The starting design is a 63-residue minibinder modelled against ribonuclease H from Marinomonas.

Target sequence: MTKSNQSPIKAIIRGTCNNQTQIGTWSAIIEDDTKYLEIANRHRQTTNIEMELVASLKVLQSLEKYSGRSISIVTTSDYLINGVTEWFTKWQSKGWRNASNKPVTHKDKWQELKKLSDKLNIQWCKLSKDEETKAQYNLICISDEALNSGHAKNIIQKQ

Starting binder sequence: MSEELRAFVRGALAALAEEEGPFVFRLRLSSPEEVDPEEILRALGNATIEIYVEDGQLKARRL

Co-folded model of the target and the binder:
Amino acid sequence: MTKSNQSPIKAIIRGTCNNQTQIGTWSAIIEDDTKYLEIANRHRQTTNIEMELVASLKVLQSLEKYSGRSISIVTTSDYLINGVTEWFTKWQSKGWRNASNKPVTHKDKWQELKKLSDKLNIQWCKLSKDEETKAQYNLICISDEALNSGHAKNIIQKQ
Amino acid sequence: MSEELRAFVRGALAALAEEEGPFVFRLRLSSPEEVDPEEILRALGNATIEIYVEDGQLKARRL
């Protein structure tokens, strides 16, 4: 209970994919007043929307034990925002089927996201794609690092 | 390492346990704390991620 009074954990996420190669990346920055974490990886045979969903899952999975803490997740993804604010309720009531009565694309990932979201105190925040911020620039940089990362480095640094 | 920081690192590494190949993991701290990689590895069961120190820096890689 006392930890619910701490400043929010803020996460910003990014998912991208080259449609020609189907190689994509997911990336996230997770921070509060004491710590700042960058995580990212590349995936093969994927899409930009799948990578956006994976990025959000990695954040929530990282924070699963923080049920008493406020968490803000920032994204430029209309897909994620529409899913978590509008589609979850409809999908759940219809047995996770879309308007064509087929299983929702990436149903298992959405179900896991819903399960984690129900345990956590999440505020989803949409950022305009036209805005450029230092955190958005840093996400692009770590996504590029992960894309090229036959040689990525995993380090802990003091600030 | 504080219990809060340990739980944070453990959670992040657990989320990465299914990731293949090298991935980006870069942690920065607002104030100095000693990080013990062996405690983190033991908490994760050491099955899928190796955590080690190289050149004074904590590193992780997928096994």

The binder's first strand runs alongside a target strand, with binder V24, R26 and R28 making backbone hydrogen bonds to target A40, E38 and Y36. Its first helix lays F8 against target I30, K35, L37, L63 and Y66. In the loop between them, binder E19 reaches target W26, N41, H43 and K58, while binder F23 rests against target N41.

Every structure and binding effect here is a computational prediction, with no experimental measurement behind it. All mutations are in the binder, and each mutant is compared with the parent sequence, the best design up to that point.

## Mutant 1: position 4

Problem: What does E4->S do near the start of the first helix?

Solution: It is predicted to be tolerated, and the parent sequence stays. Glutamate forms salt bridges with target K35 and R69 but also lies near the like-charged target D32. Serine only grazes target K35 and Y66. Losing attraction and repulsion together may leave little net change.

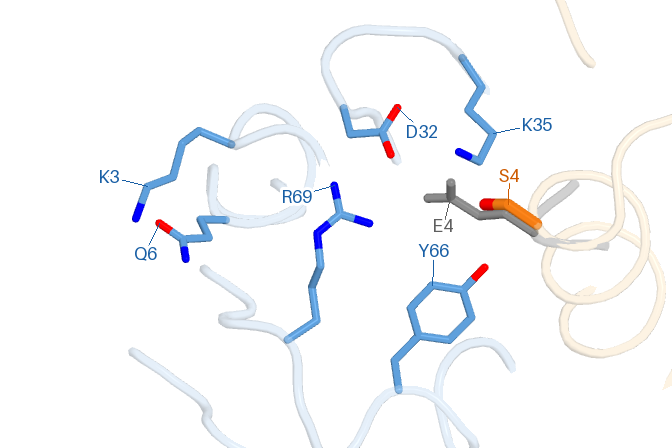
Close-up of E4->S near target D32, K35, Y66 and R69, with the old side chain gray, the new one orange and target residues blue. In every panel, a dashed line is a polar contact in that particular model; the text counts only contacts that most of the models share.

## Mutant 2: positions 18 and 22

Problem: How does E18->S in the first helix fare with P22->Q in the following loop?

Solution: The mutant outperforms the parent sequence in silico, and both mutations are carried forward. Binder E18 has no lasting contact, whereas serine hydrogen-bonds to target K58. Glutamine, like proline, only brushes target N41 and S149. Binder L16 also gains contact with target I39. The new hydrogen bond may help, but neither mutation is tested alone.

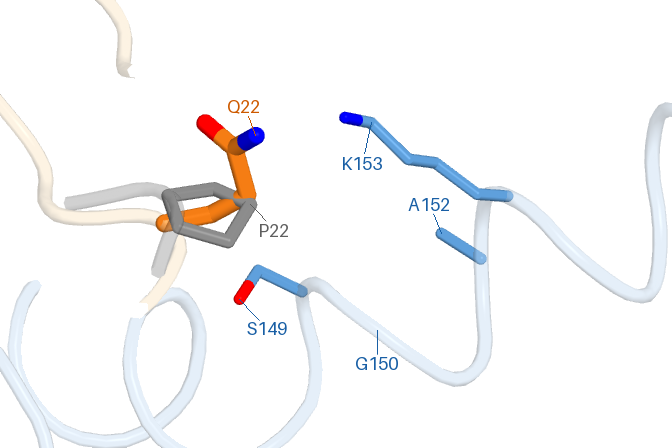
Close-up of P22->Q near target S149, G150, A152 and K153.

## Mutant 3: position 24

Problem: What follows from V24->I in the first strand?

Solution: The mutant scores level with the parent sequence and is not kept. Isoleucine retains the backbone pairing with target A40 and the contacts with target E145 and A146, losing that with target I142. Both side chains are beta-branched and suit a strand, which probably makes them interchangeable here.

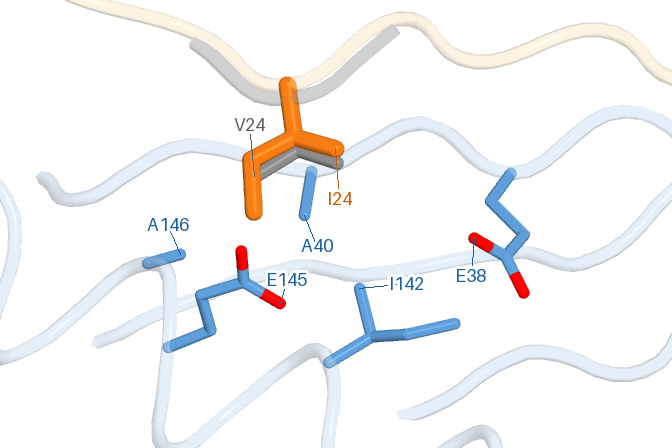
Close-up of V24->I near target A40, I142, E145 and A146.

## Mutant 4: positions 8 and 28

Problem: What is the effect of F8->Y in the first helix with R28->A in the first strand?

Solution: The pair is predicted to be tolerated, leaving the parent sequence in place. Tyrosine keeps all of phenylalanine's partners and adds a hydrogen bond to the backbone of target I30. Alanine gives up arginine's side-chain contact with target Y36 but preserves the backbone pairing. Both may be neutral, or a gain may offset a loss.

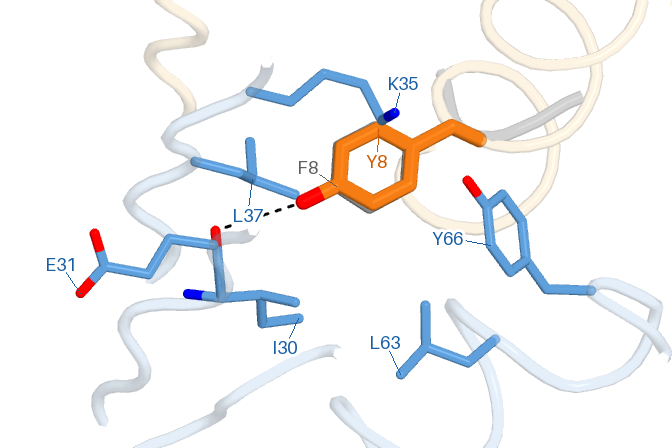
Close-up of F8->Y among target I30, K35, L37, L63 and Y66.

## Mutant 5: position 30

Problem: How does S30->N fare in the loop after the first strand?

Solution: It makes no clear difference in silico and is set aside. Like serine, asparagine hydrogen-bonds to the backbone of target D33 and pairs backbones with target T34, though it loses serine's additional bond to that residue. Either small polar side chain seems adequate.

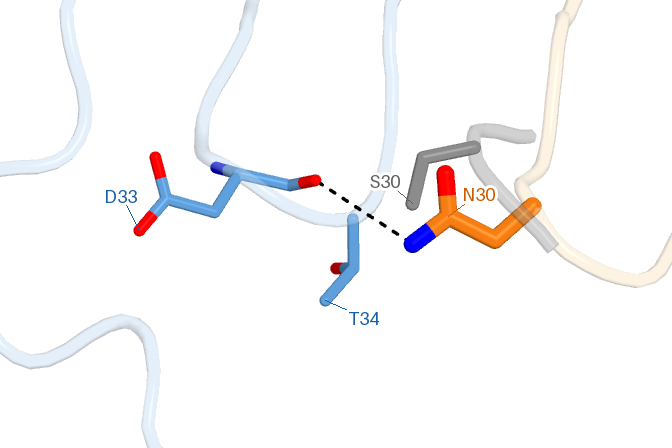
Close-up of S30->N beside target D33 and T34.

## Mutant 6: positions 20 and 23

Problem: What do the loop mutations E20->D and F23->Q do together?

Solution: They are predicted to be severely damaging and are discarded. Aspartate keeps glutamate's backbone hydrogen bond to target N41, and glutamine lies against that residue as phenylalanine does. Binder L16 loses target I39, but the contacts hardly explain so large a drop. The aromatic ring may help shape the loop, although this pair cannot isolate its role.

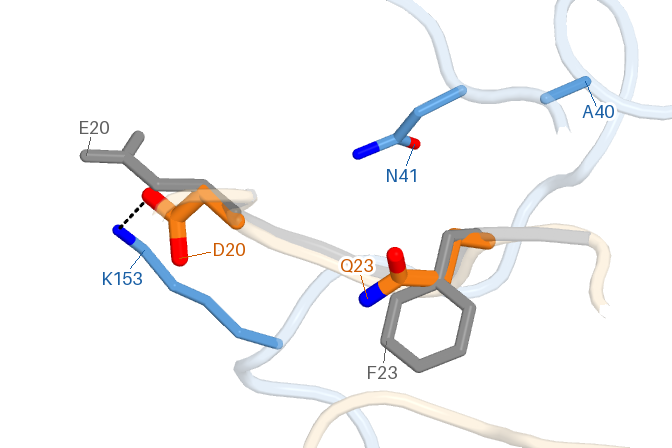
Close-up of F23->Q and E20->D near target A40, N41 and K153.

## Mutant 7: positions 5 and 23

Problem: What happens with L5->A in the first helix and F23->N in the loop?

Solution: The mutant scores below the parent sequence and is dropped. Alanine loses leucine's faint contact with target K35. Asparagine hydrogen-bonds to target N41 in place of the ring's packing, but the binder shifts and its E19 loses a hydrogen bond to that same residue. A polar bond may be a poor substitute for the ring, though L5->A could also contribute.

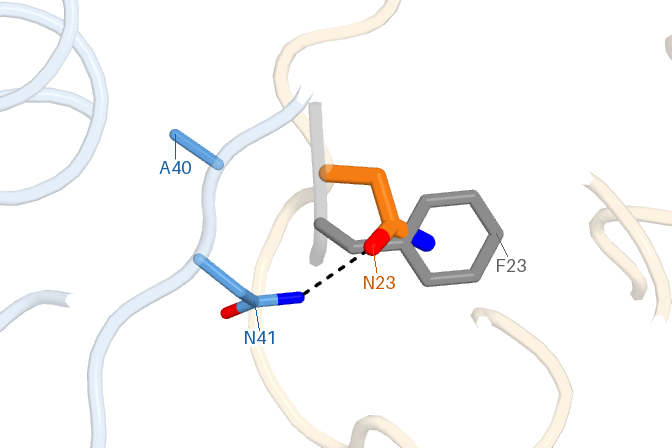
Close-up of F23->N near target A40 and N41.

## Mutant 8: position 53

Problem: What does V53->Y do in the second strand?

Solution: It is predicted to be advantageous and joins the parent sequence. Neither valine nor tyrosine makes sustained contact with the target, and binder E4 even loses its salt bridge to target K35. The interface does not explain the gain, which might arise within the binder's own fold.

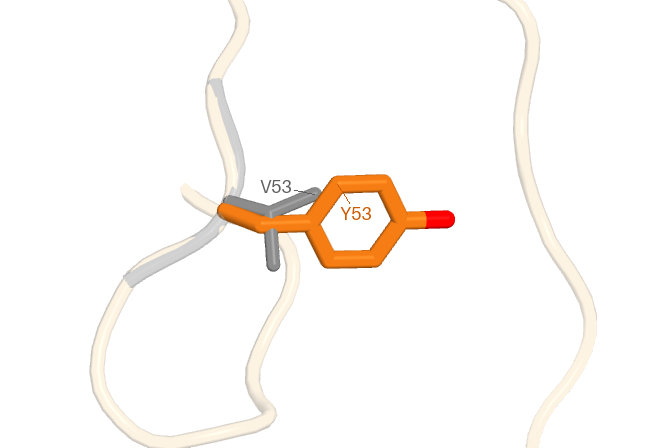
Close-up of V53->Y, with no target residue near enough to draw.

## Mutant 9: position 4

Problem: How does E4->D compare with the parent sequence?

Solution: It scores about the same, so glutamate stays. In the parent sequence, glutamate contacts target Y66 and forms a salt bridge with target R69. Aspartate keeps both partners and adds a bridge to target K35, but sits close to the negative target D32. As with serine, the result suggests an undemanding position among mixed charges.

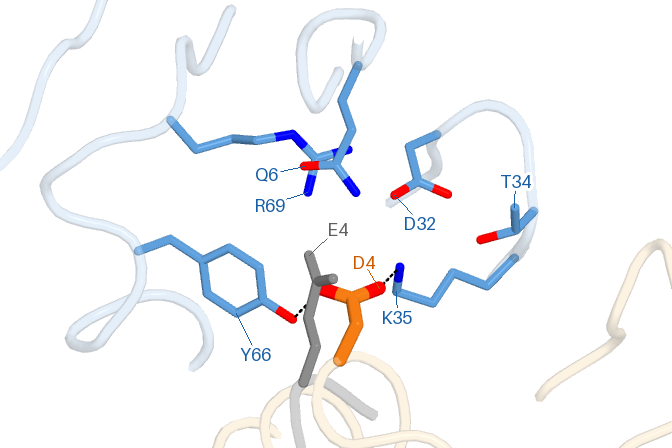
Close-up of E4->D near target D32, K35, Y66 and R69.

## Mutant 10: positions 8 and 25

Problem: What results from F8->P in the first helix with F25->L in the first strand?

Solution: The mutant scores far below the parent sequence and is rejected. Proline keeps contact with target K35 and Y66 but loses the ring's hydrophobic partners, target I30, L37 and L63. Binder position 25 also loses target L37, making a backbone hydrogen bond to target N154 instead, and the binder moves. Uncovering this patch and putting proline in a helix are both plausible costs, but the mutations cannot be separated.

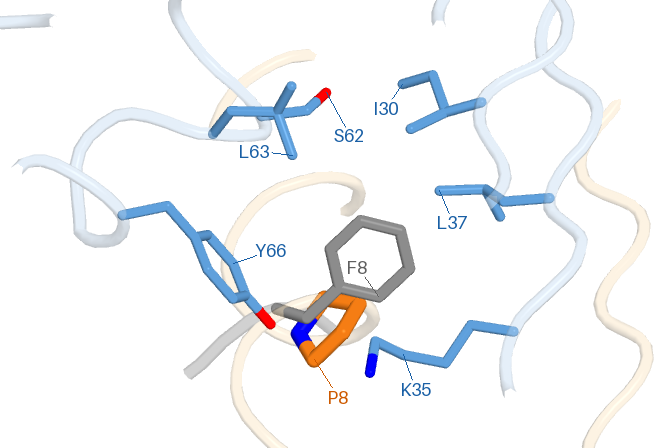
Close-up of F8->P among target I30, K35, L37, L63 and Y66.

## Mutant 11: position 15

Problem: What is the effect of A15->L in the first helix?

Solution: It underperforms in silico, so alanine remains. Alanine sits against target Q61 and makes a backbone hydrogen bond to target K58. Leucine instead touches target I39, K58 and S62, and the binder shifts. Binder L16 loses target W26 and I39, and binder S18 loses its bond to target K58. The larger side chain probably keeps the helix from seating closely.

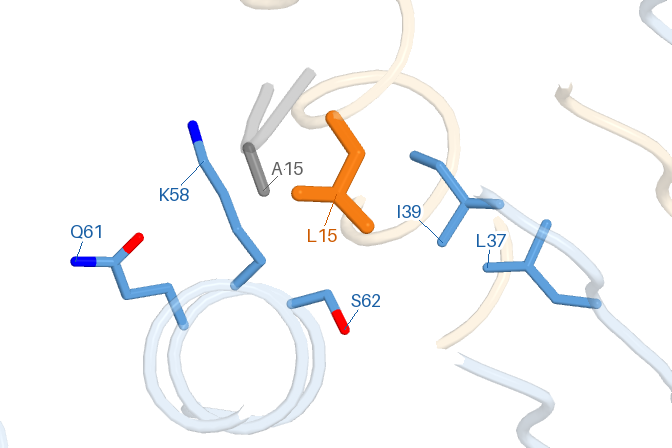
Close-up of A15->L near target I39, K58, Q61 and S62.

## Mutant 12: positions 20 and 23

Problem: How do E20->R and F23->L fare together in the loop?

Solution: The pair is predicted to be damaging and is not adopted. Arginine preserves the backbone hydrogen bond to target N41, and leucine still touches that residue. However, the binder is displaced and its E19 no longer nestles against target N41. Either the charge reversal or the missing ring could be responsible.

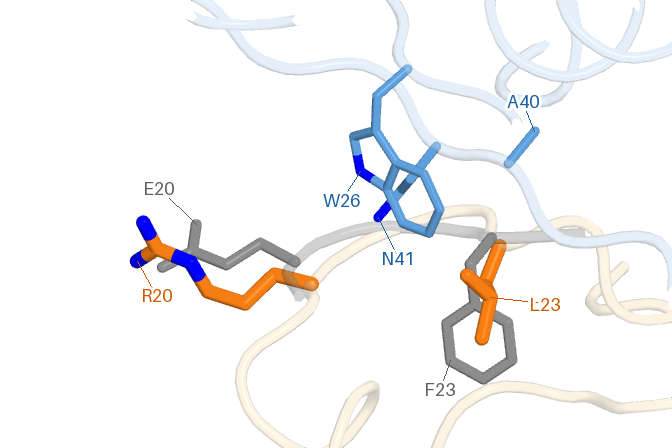
Close-up of F23->L and E20->R near target W26, A40 and N41.

## Mutant 13: positions 19 and 29

Problem: What comes of E19->P in the loop with L29->F in the first strand?

Solution: The mutant underperforms heavily in silico, and the parent sequence stands. Glutamate hydrogen-bonds to target W26, N41 and H43 and forms a salt bridge with target K58. Proline has no polar side chain and keeps none of these. Binder A15 and S18 also lose their bonds to target K58. At binder position 29, both residues touch target K35. The lost polar network is the likelier cause, though it is not isolated.

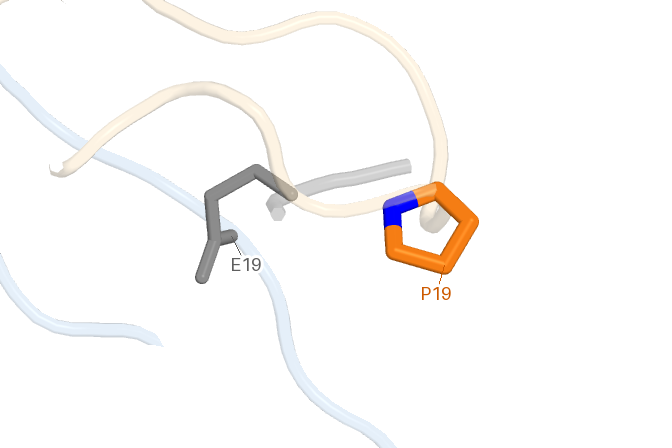
Close-up of E19->P, with the old binder overlaid on the new pose and no target residue near enough to draw.

## Mutant 14: position 7

Problem: What does A7->E do in the first helix?

Solution: The mutant scores above the parent sequence and replaces it. Alanine has no persistent contact, while the longer glutamate lies against target K65. An acidic side chain may suit the neighbouring lysine, although no salt bridge is modelled.

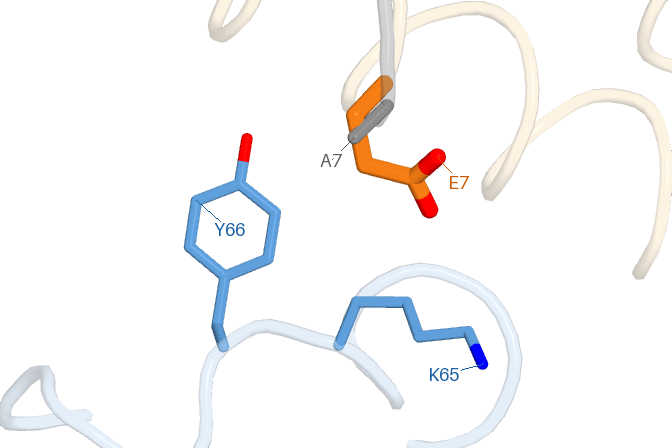
Close-up of A7->E near target K65 and Y66.

## Mutant 15: position 23

Problem: What is the effect of the loop mutation F23->L alone?

Solution: It is predicted to be strongly damaging, and phenylalanine is retained. Leucine still touches target N41, but the binder shifts, its E7 leaves target K65, and its E19 loses packing against target N41. This isolates position 23. Together with the glutamine and asparagine mutants, it suggests that the ring supports the loop in a way that neither hydrophobicity nor hydrogen bonding alone supplies.

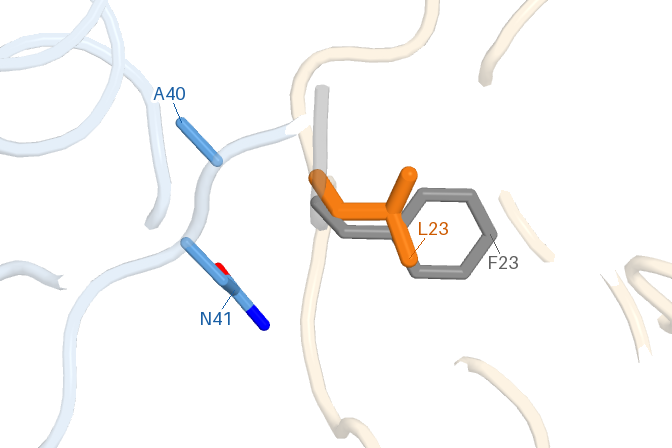
Close-up of F23->L near target A40 and N41.

## Mutant 16: positions 10 and 46

Problem: How does R10->L in the first helix fare with N46->D in a later loop?

Solution: The pair is predicted to be advantageous, and both mutations are kept. Arginine only skims target K65, leucine has no stable target contact, and binder position 46 has none before or after. Binder E7 loses its contact with target K65, so the gain is not explained by new contacts. Less positive charge near that lysine might help, but neither mutation can be credited alone.

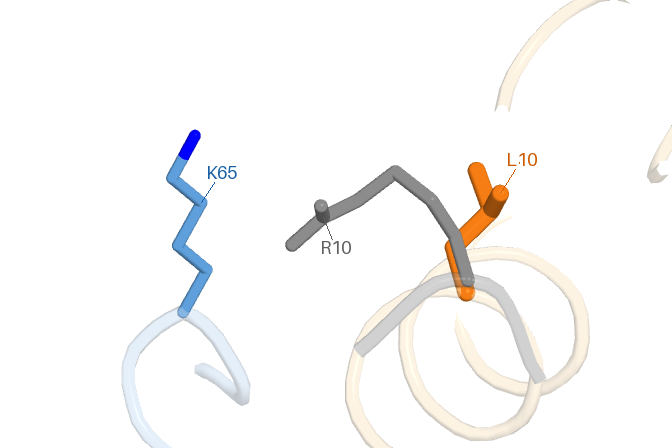
Close-up of R10->L near target K65.

## The resulting design

Mutant 16 is the best overall, carrying A7->E, R10->L, E18->S, P22->Q, N46->D and V53->Y. It scores far above the starting design, and its interface is predicted with confidence.

Final binder sequence: MSEELREFVLGALAALASEEGQFVFRLRLSSPEEVDPEEILRALGDATIEIYYEDGQLKARRL

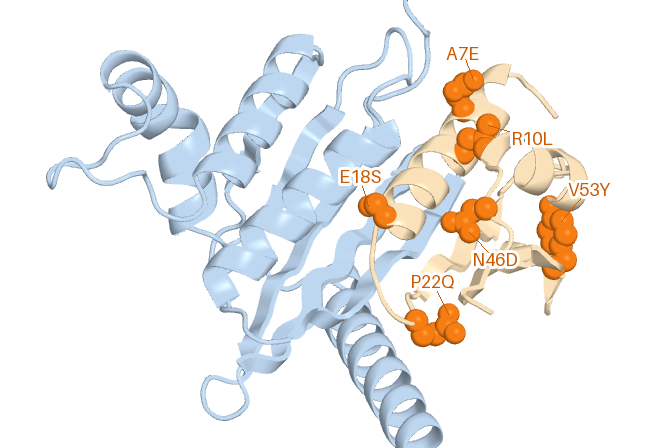
The whole final complex, with the target pale blue, the binder pale orange and the side chains that differ from the start as orange spheres.

## What this target wants

The predictions favor a binder strand paired with target Y36, E38 and A40, with valine or isoleucine at binder position 24 and binder R26 bridging to target E38 and E145. Beside it, they favor an aromatic residue at binder position 8 over target I30, L37 and L63, and a small one at position 15 against target Q61.

In the loop, they favor binder E19 bonded to target W26, N41, H43 and K58, and phenylalanine at binder position 23 against target N41. Binder S18 near target K58 and E7 near target K65 accompany gains, while binder positions 4 and 30 accept the polar alternatives tried. Changes away from the interface, such as V53->Y, can also help.

The predictions argue against added bulk at binder position 15 and against replacing F23 with leucine or a polar amide. Proline at binder positions 8 and 19 also looks best avoided, though each appears only alongside a second mutation.